# An antibody Fv against a cold-shock domain

Our target was a cold-shock DNA-binding domain protein from Alphaproteobacteria: MTIGTVKFFNTDKGYGFIAPENGGNDSFVHFSAVQQAGMATLSKDQRLSYEVETDRRGKQSAINLASA

Our starting antibody Fv was: VH: EVQLLESGGGLVQPGGSLRLSCAASGFTFSDYILSWVRQAPGKGLEWVSSINNGSSNIYYADSVKGRFTISRDNSKNTLYLQMNSLRAEDTAVYYCARHPRLDSWDPSDGDVWGQGTTVTVSS VL: QAVLTQPASLSASPGASASLTCTLRSGIKVRLYYIYWYQQKPGSPPQYLLRYLSDDYKQQGSGVPSRFSGSKDASANAGILLISGLQSEDEADYYCMIWHDGAQVFGGGTKLTVL

Computed backbone of the complex, before any changes:
Amino acid sequence: MTIGTVKFFNTDKGYGFIAPENGGNDSFVHFSAVQQAGMATLSKDQRLSYEVETDRRGKQSAINLASA
Amino acid sequence: EVQLLESGGGLVQPGGSLRLSCAASGFTFSDYILSWVRQAPGKGLEWVSSINNGSSNIYYADSVKGRFTISRDNSKNTLYLQMNSLRAEDTAVYYCARHPRLDSWDPSDGDVWGQGTTVTVSS
Amino acid sequence: QAVLTQPASLSASPGASASLTCTLRSGIKVRLYYIYWYQQKPGSPPQYLLRYLSDDYKQQGSGVPSRFSGSKDASANAGILLISGLQSEDEADYYCMIWHDGAQVFGGGTKLTVL
């Protein structure tokens, strides 16, 4: 369980990044995770709880998003 | 072997209640989003509700909001659907489904459905 | 307008290919969505076939033959399920699904007849 804030989310490209509150690497977030969380989009500076998984390409991806 | 087994269906009068259970085995239950999906006789698939790993994200179809409650007990590997204020249009086969893990290409992390349990709401 | 539209029926010959479409309504871009596909035979629960976001992000269901594959037609705003080498046991109802605004949204289904 990680807490962080949205750096940006590009709705046309379907991705963004979340900065962890306590430091460390930003997490990539794809539109599919946002939709599964019941959110239409993400906004800059939005505070979220999330889990981090390493995706197929070796990127840290945010999943199981919820409002923090 | 991954399995989901629904139970708790039956015949009930309008306004009545039923509680459905879905027993899971053969996988790490707490890793997956779970759903209830129903199918009325001769009709297509209709999503009812979903719940994420930690029960922090819970969603309902508009047709069941306020009447149905989804829950899970990760220690018992069981998904539940409490159905209150049942109506004739709730008559359907109810399926428990395990949603695939996001971004997995591994077939073992795929979507799995139970055999369903039948709910009949009739006077 | 329905979120997902599927043709009600499709017929094809044994050994041929069938291309089943799942069209997203205007304003929802198919490029951004995993398209999930399910097969259902009479009297049986649905079975997961596959999902497709892109060639880099896709998943075949357990035990699903490689003759089932997913793709997209961006100009038609549609997901596509391709079934090659059709066999008589492929006769079934086929459903597509997307996650949209927290809901799983199913298409109306396509009845595939193999003659």

The site centred on a short target helix, Phe31 to Ala37, and the following loop, Gly38 to Ala40. Nearby lay strands bearing Phe28, His30, Glu53 and Asp55, and loops around Asp12, Arg56 and Asn64.

Every structure, and every verdict on binding, came from computation rather than measurement. Numbering runs sequentially along each chain, and residues without a heavy-chain or light-chain label are the target's. Each variant was built on the best design so far, the incumbent.

## The helix and its neighbouring strands

Carrying light-chain p.Gly102Arg, the binder was predicted to be greatly impaired relative to the start. This CDR-L3 glycine had grazed target Gln35 and Gly38; with arginine, the complex could not be modelled reliably. Perhaps there was no room for a long side chain.

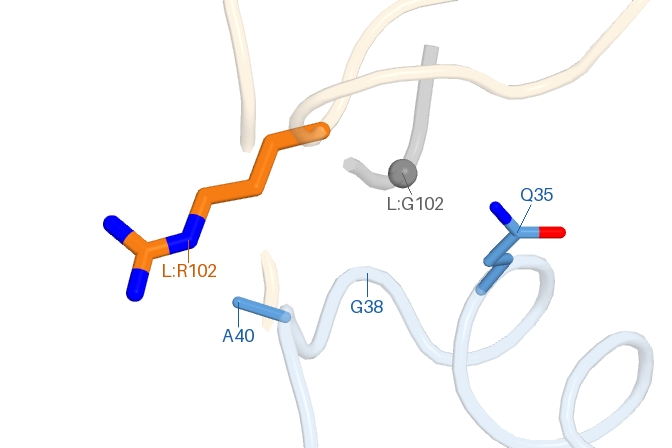
Light-chain p.Gly102Arg, with the old residue gray, the new orange, and target Gln35, Gly38 and Ala40 blue. Only one of the repeated predictions is pictured each time, with dashes for its possible hydrogen bonds; the description keeps to bonds found in a majority of the models.

The variant combining heavy-chain p.Asp103Met and light-chain p.Leu53Glu was computed to bind more strongly, and became the incumbent. Where aspartate had made no lasting contact, the CDR-H3 methionine lay against target Ser61 and hydrogen-bonded through its backbone to target Glu53. The CDR-L2 glutamate turned a glancing contact with His30 into a hydrogen bond. Either edit might have outweighed the bond lost between heavy-chain Tyr59 and Gly38.

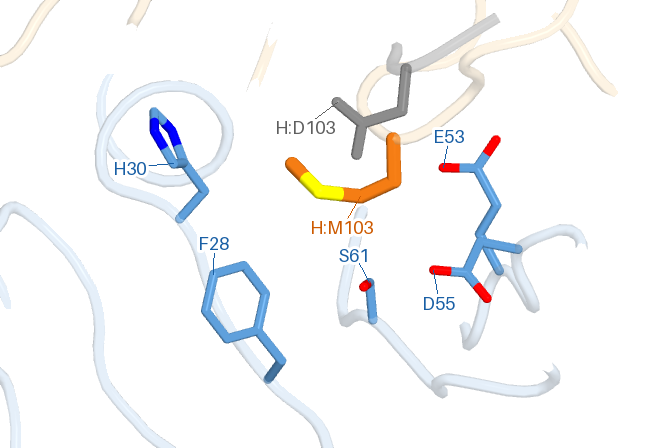
Heavy-chain p.Asp103Met near target His30, Glu53 and Ser61.

Heavy-chain p.His99Gln was flagged as probably indistinguishable from the incumbent in predicted binding. A CDR-H3 hydrogen bond to Gln36 disappeared, suggesting it contributed little. As with every tie, the incumbent stayed.

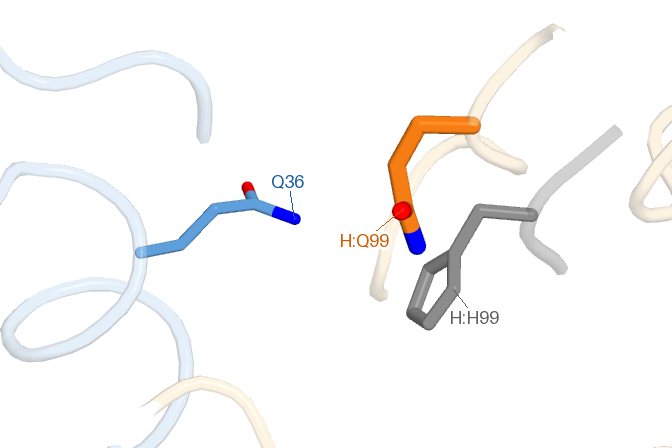
Heavy-chain p.His99Gln beside target Gln36.

With light-chain p.Tyr33Phe engineered in, the target was expected to find an unchanged partner. Either ring at this CDR-L1 position rested against Phe31 and Gln35, so the hydroxyl seemed dispensable.

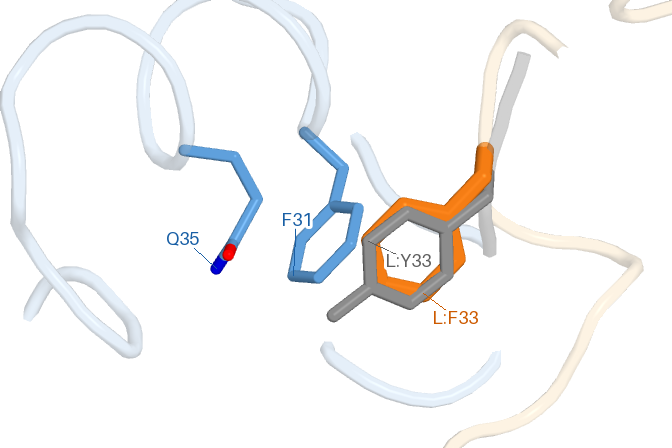
Light-chain p.Tyr33Phe with target Phe31 and Gln35.

Carrying heavy-chain p.Leu102Phe and light-chain p.Glu53Tyr, the binder was severely impaired in predicted binding. The leucine had nestled against Ser32 and Ala33, and the glutamate had bonded to His30. Now no reliable arrangement emerged; either ring may have crowded the site.

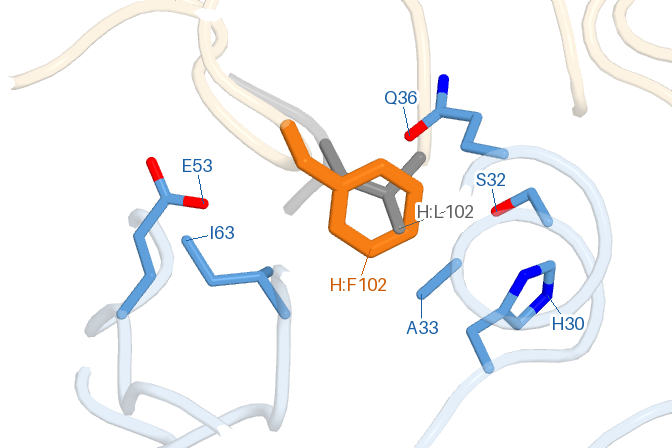
Heavy-chain p.Leu102Phe near target Ser32, Ala33 and Gln36.

The variant with heavy-chain p.Leu102Pro and p.Met103Leu was modelled as binding less strongly. Proline kept Ala33 but traded Ser32 for Ile63, while the new leucine met Phe28 and His30 instead of Glu53 and Ser61. Heavy-chain His99 also lost its bond to Gln36, suggesting that CDR-H3 had shifted.

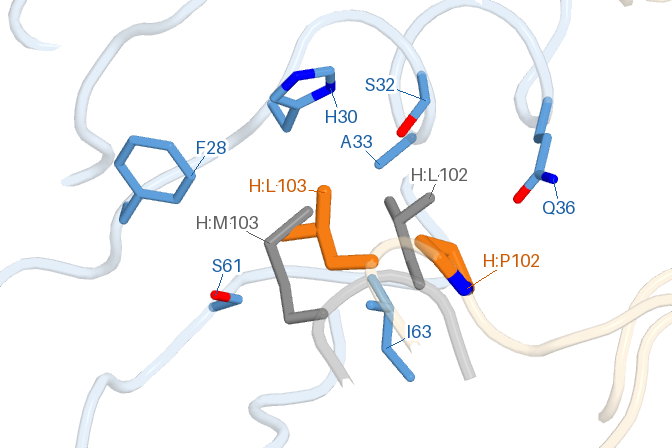
Heavy-chain p.Leu102Pro and p.Met103Leu among target Phe28, His30, Ala33 and Ile63.

## The loops around the helix

Light-chain p.Asp101Leu was flagged as probably tighter in the prediction, and was carried forward. This CDR-L3 position kept its backbone hydrogen bond to Gln35 and added contact with Ala40, whose methyl group plausibly suited a hydrocarbon better than a charge.

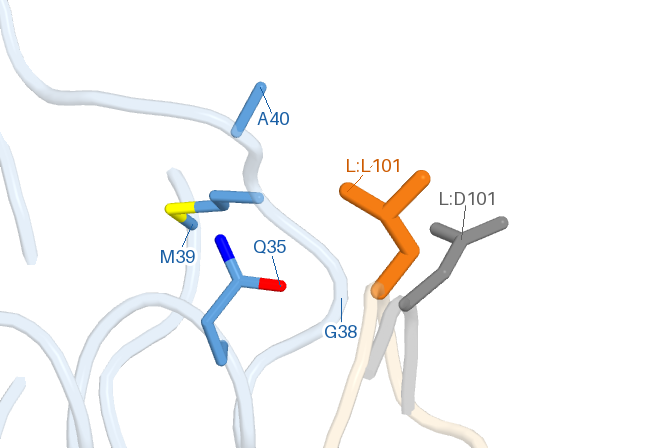
Light-chain p.Asp101Leu beside target Gln35, Met39 and Ala40.

Given heavy-chain p.Trp105Gln, the target was predicted to find an equivalent partner. The CDR-H3 tryptophan's contact with Arg56 vanished, as did the salt bridge from light-chain Asp56 to Arg57. Apparently neither was essential.

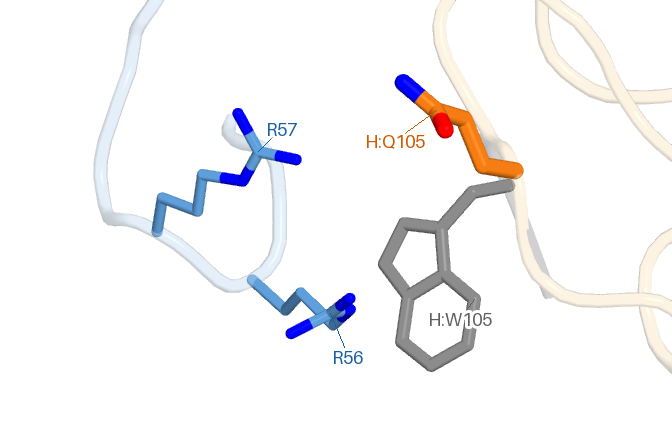
Heavy-chain p.Trp105Gln with target Arg56 and Arg57.

Bearing light-chain p.Arg31Tyr, the binder was essentially unchanged in computed binding. Both residues hydrogen-bonded from CDR-L1 to the backbone of Asp12, so the positive charge seemed unnecessary.

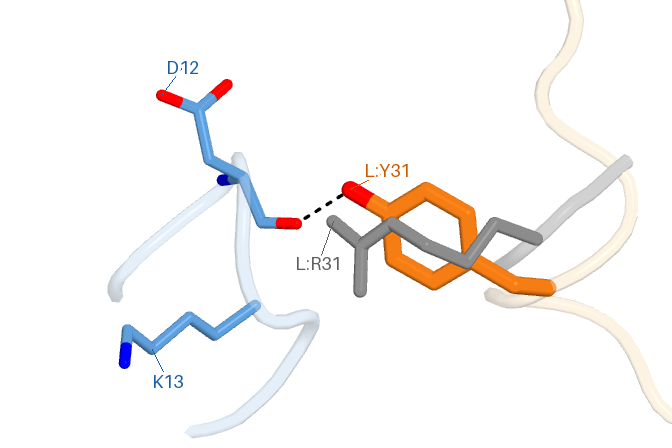
Light-chain p.Arg31Tyr near target Asp12 and Lys13.

The variant joining heavy-chain p.Trp105Tyr with light-chain p.Asp56Gln and p.Leu101Gly was predicted to bind less strongly. Contacts with Arg56, Arg57 and Ala40 respectively were lost, although glycine kept the backbone bond to Gln35. Losing the arginine contacts had been tolerated earlier, which pointed, without proof, to the missing leucine.

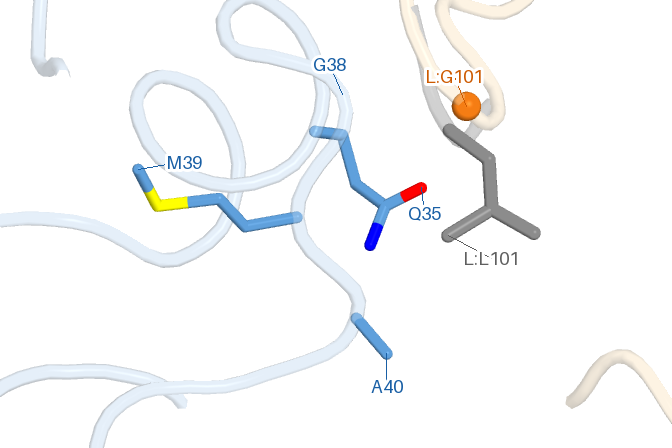
Light-chain p.Leu101Gly beside target Gln35 and Ala40.

Light-chain p.Arg31Leu, p.Leu32Phe and p.Trp99Ile were together predicted to be probably tighter, and all entered the incumbent. In CDR-L1, the new leucine gave up the Asp12 bond, but phenylalanine reached beyond its predecessor's Phe31 contact to cover Asp12, Lys13 and Gly14. In CDR-L3, isoleucine met Gln36 as tryptophan had, and light-chain Leu101 gained Met39. The ring's broad face offered a plausible explanation, though no variant isolated it.

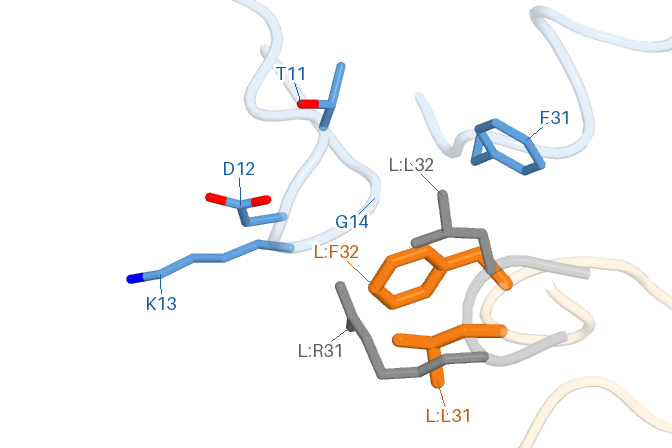
Light-chain p.Leu32Phe and p.Arg31Leu with target Asp12, Lys13, Gly14 and Phe31.

With heavy-chain p.Asn53Gly and light-chain p.Leu101Asp built in, the target was expected to find a far looser partner. Glycine removed a CDR-H2 hydrogen bond to Asn64. Aspartate kept the Gln35 bond but abandoned Met39 and Ala40, consistent with the earlier preference for leucine, though both edits may have contributed.

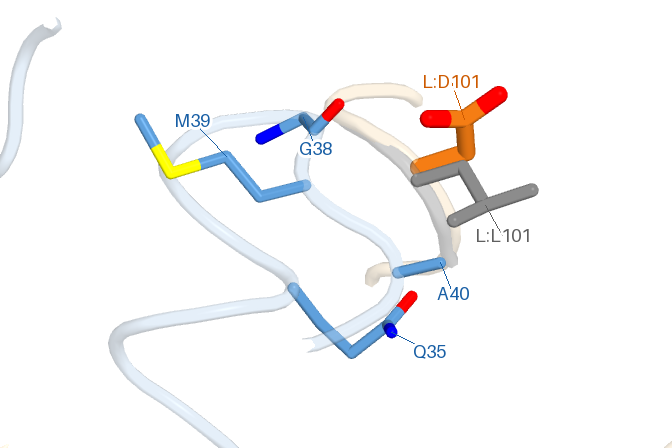
Light-chain p.Leu101Asp near target Gln35, Met39 and Ala40.

Carrying heavy-chain p.Tyr59Asn with light-chain p.Asp55Lys and p.Asp56Gly, the binder was impaired in modelled binding. The CDR-H2 tyrosine had hydrogen-bonded to the backbone of Ala37 and Gly38, presumably beyond asparagine's reach. CDR-L2 lost its brush with Arg56 and its salt bridge to Arg57, and became more positive beside those arginines. A new bond from light-chain Tyr34 to Ser32 evidently did not compensate.

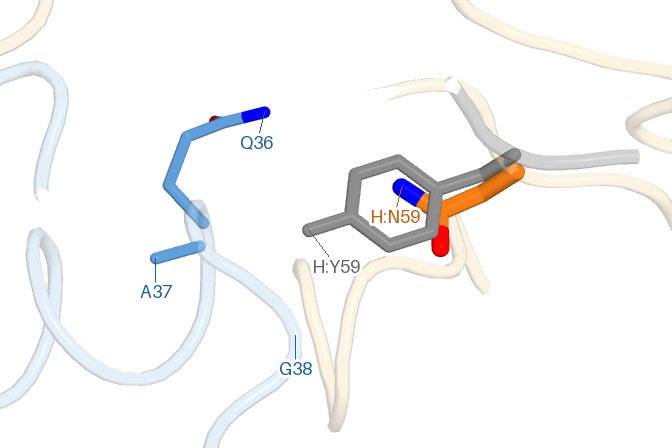
Heavy-chain p.Tyr59Asn beside target Gln36, Ala37 and Gly38.

## The strand face and the arginine loop

The variant with heavy-chain p.Met103Leu and p.Trp105Pro plus light-chain p.Leu101Asn was computed to bind less strongly. Leucine touched His30 in place of methionine's Glu53, Asp55 and Ser61; proline let go of Asp55 and Arg56; asparagine left Met39 and Ala40. These losses could not be separated, but together seemed to outweigh a new salt bridge from heavy-chain Asp106 to Arg56.

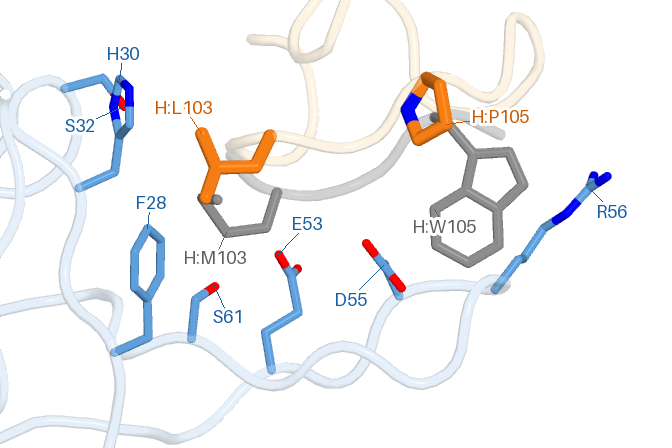
Heavy-chain p.Met103Leu and p.Trp105Pro among target His30, Glu53, Asp55, Arg56 and Ser61.

Heavy-chain p.Asp31Arg with p.Trp105Ser was flagged as probably level with the incumbent in predicted binding. The CDR-H1 arginine only skimmed Glu53, where aspartate had held nothing. Serine exchanged tryptophan's packing against Asp55 and Arg56 for a hydrogen bond to Arg56, again suggesting that the large ring was optional.

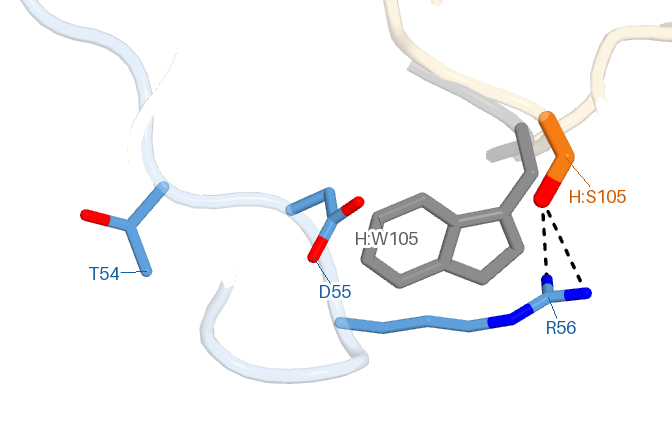
Heavy-chain p.Trp105Ser with target Thr54, Asp55 and Arg56.

Given light-chain p.Tyr57Thr and p.His100Lys, the target was predicted to find a looser partner. The CDR-L2 tyrosine had covered Phe28, His30 and Asp55 and hydrogen-bonded to the last; threonine did none of this. Lysine, like histidine, merely brushed Gln35, making the lost ring the likelier cause.

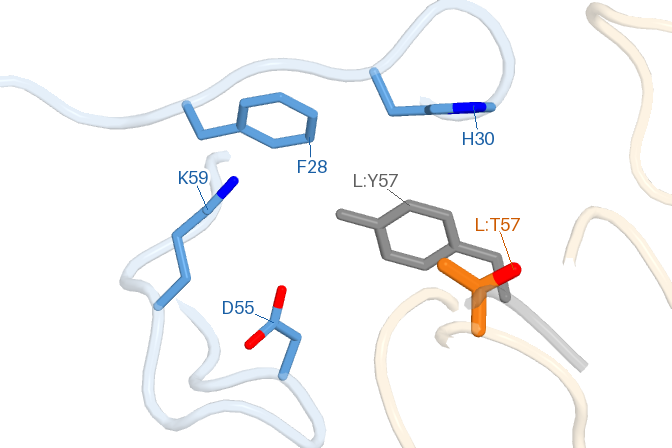
Light-chain p.Tyr57Thr near target Phe28, His30 and Asp55.

## Around target Gln35

Bearing heavy-chain p.Arg101Phe and light-chain p.Tyr33Arg, the binder was greatly impaired in computed binding. Phenylalanine still touched target Glu53 but could not replace the CDR-H3 arginine's salt bridge. The new light-chain arginine kept Phe31 and swapped packing against Gln35 for a hydrogen bond, while heavy-chain Met103 lost its packing against Glu53 and Asp55. The missing charge pair, the missing tyrosine ring, or both could have been responsible.

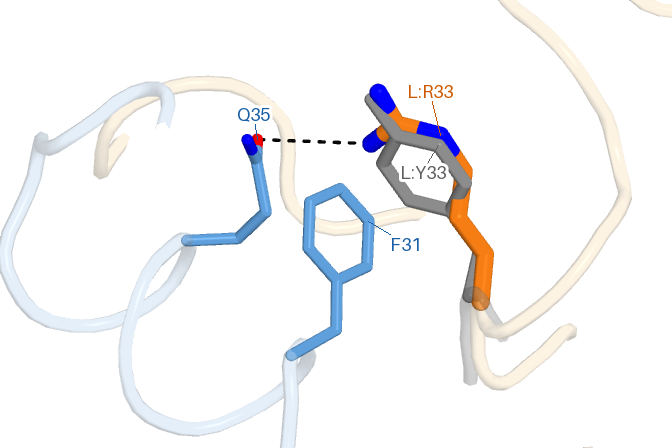
Light-chain p.Tyr33Arg beside target Phe31 and Gln35.

The variant with light-chain p.Leu101Met and p.Gly102Ser was modelled as binding less strongly. Both positions kept their backbone bonds to Gln35, and methionine added Gly38 to leucine's contacts. However, heavy-chain Tyr59 lost its hold on Gly38, so the altered CDR-L3 may have displaced a useful neighbour.

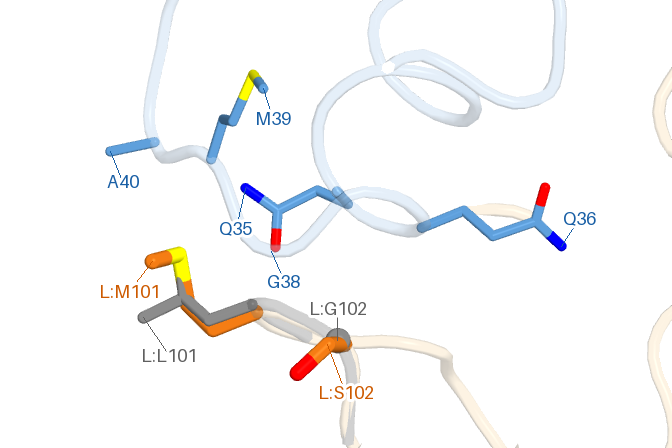
Light-chain p.Leu101Met and p.Gly102Ser with target Gln35, Gly38, Met39 and Ala40.

## The whole interface

The best design overall was: VH: EVQLLESGGGLVQPGGSLRLSCAASGFTFSDYILSWVRQAPGKGLEWVSSINNGSSNIYYADSVKGRFTISRDNSKNTLYLQMNSLRAEDTAVYYCARHPRLMSWDPSDGDVWGQGTTVTVSS VL: QAVLTQPASLSASPGASASLTCTLRSGIKVLFYYIYWYQQKPGSPPQYLLRYESDDYKQQGSGVPSRFSGSKDASANAGILLISGLQSEDEADYYCMIIHLGAQVFGGGTKLTVL

It retained heavy-chain p.Asp103Met and light-chain p.Arg31Leu, p.Leu32Phe, p.Leu53Glu, p.Trp99Ile and p.Asp101Leu. Its interface was confidently modelled, and its predicted binding was far better than the start's.

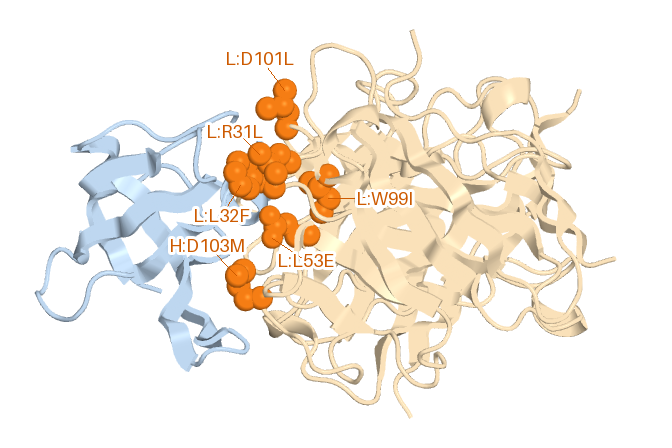
The final complex, target pale blue and binder pale orange, with side chains that differ from the start as orange spheres.

So what did this target want? Most clearly, the predictions favored leucine at light-chain 101, against Met39 and Ala40, beside a glycine at light-chain 102. Near Phe31 they favored aromatic rings: phenylalanine at light-chain 32, although it arrived with other edits, and either tyrosine or phenylalanine at light-chain 33.

On the less direct evidence of combined edits, they favored heavy-chain Arg101 and Met103 against target Glu53, heavy-chain Leu102 on the helix, and light-chain Glu53 and Tyr57 around His30. Heavy-chain Asn53 and Tyr59 supplied hydrogen bonds that seemed worth keeping, whereas heavy-chain 99 and 105 and light-chain 31 tolerated change.

The predictions argued against bulk at position 102 of either chain, against polar residues or glycine at light-chain 101, and against shortening the tyrosines at heavy-chain 59 and light-chain 57.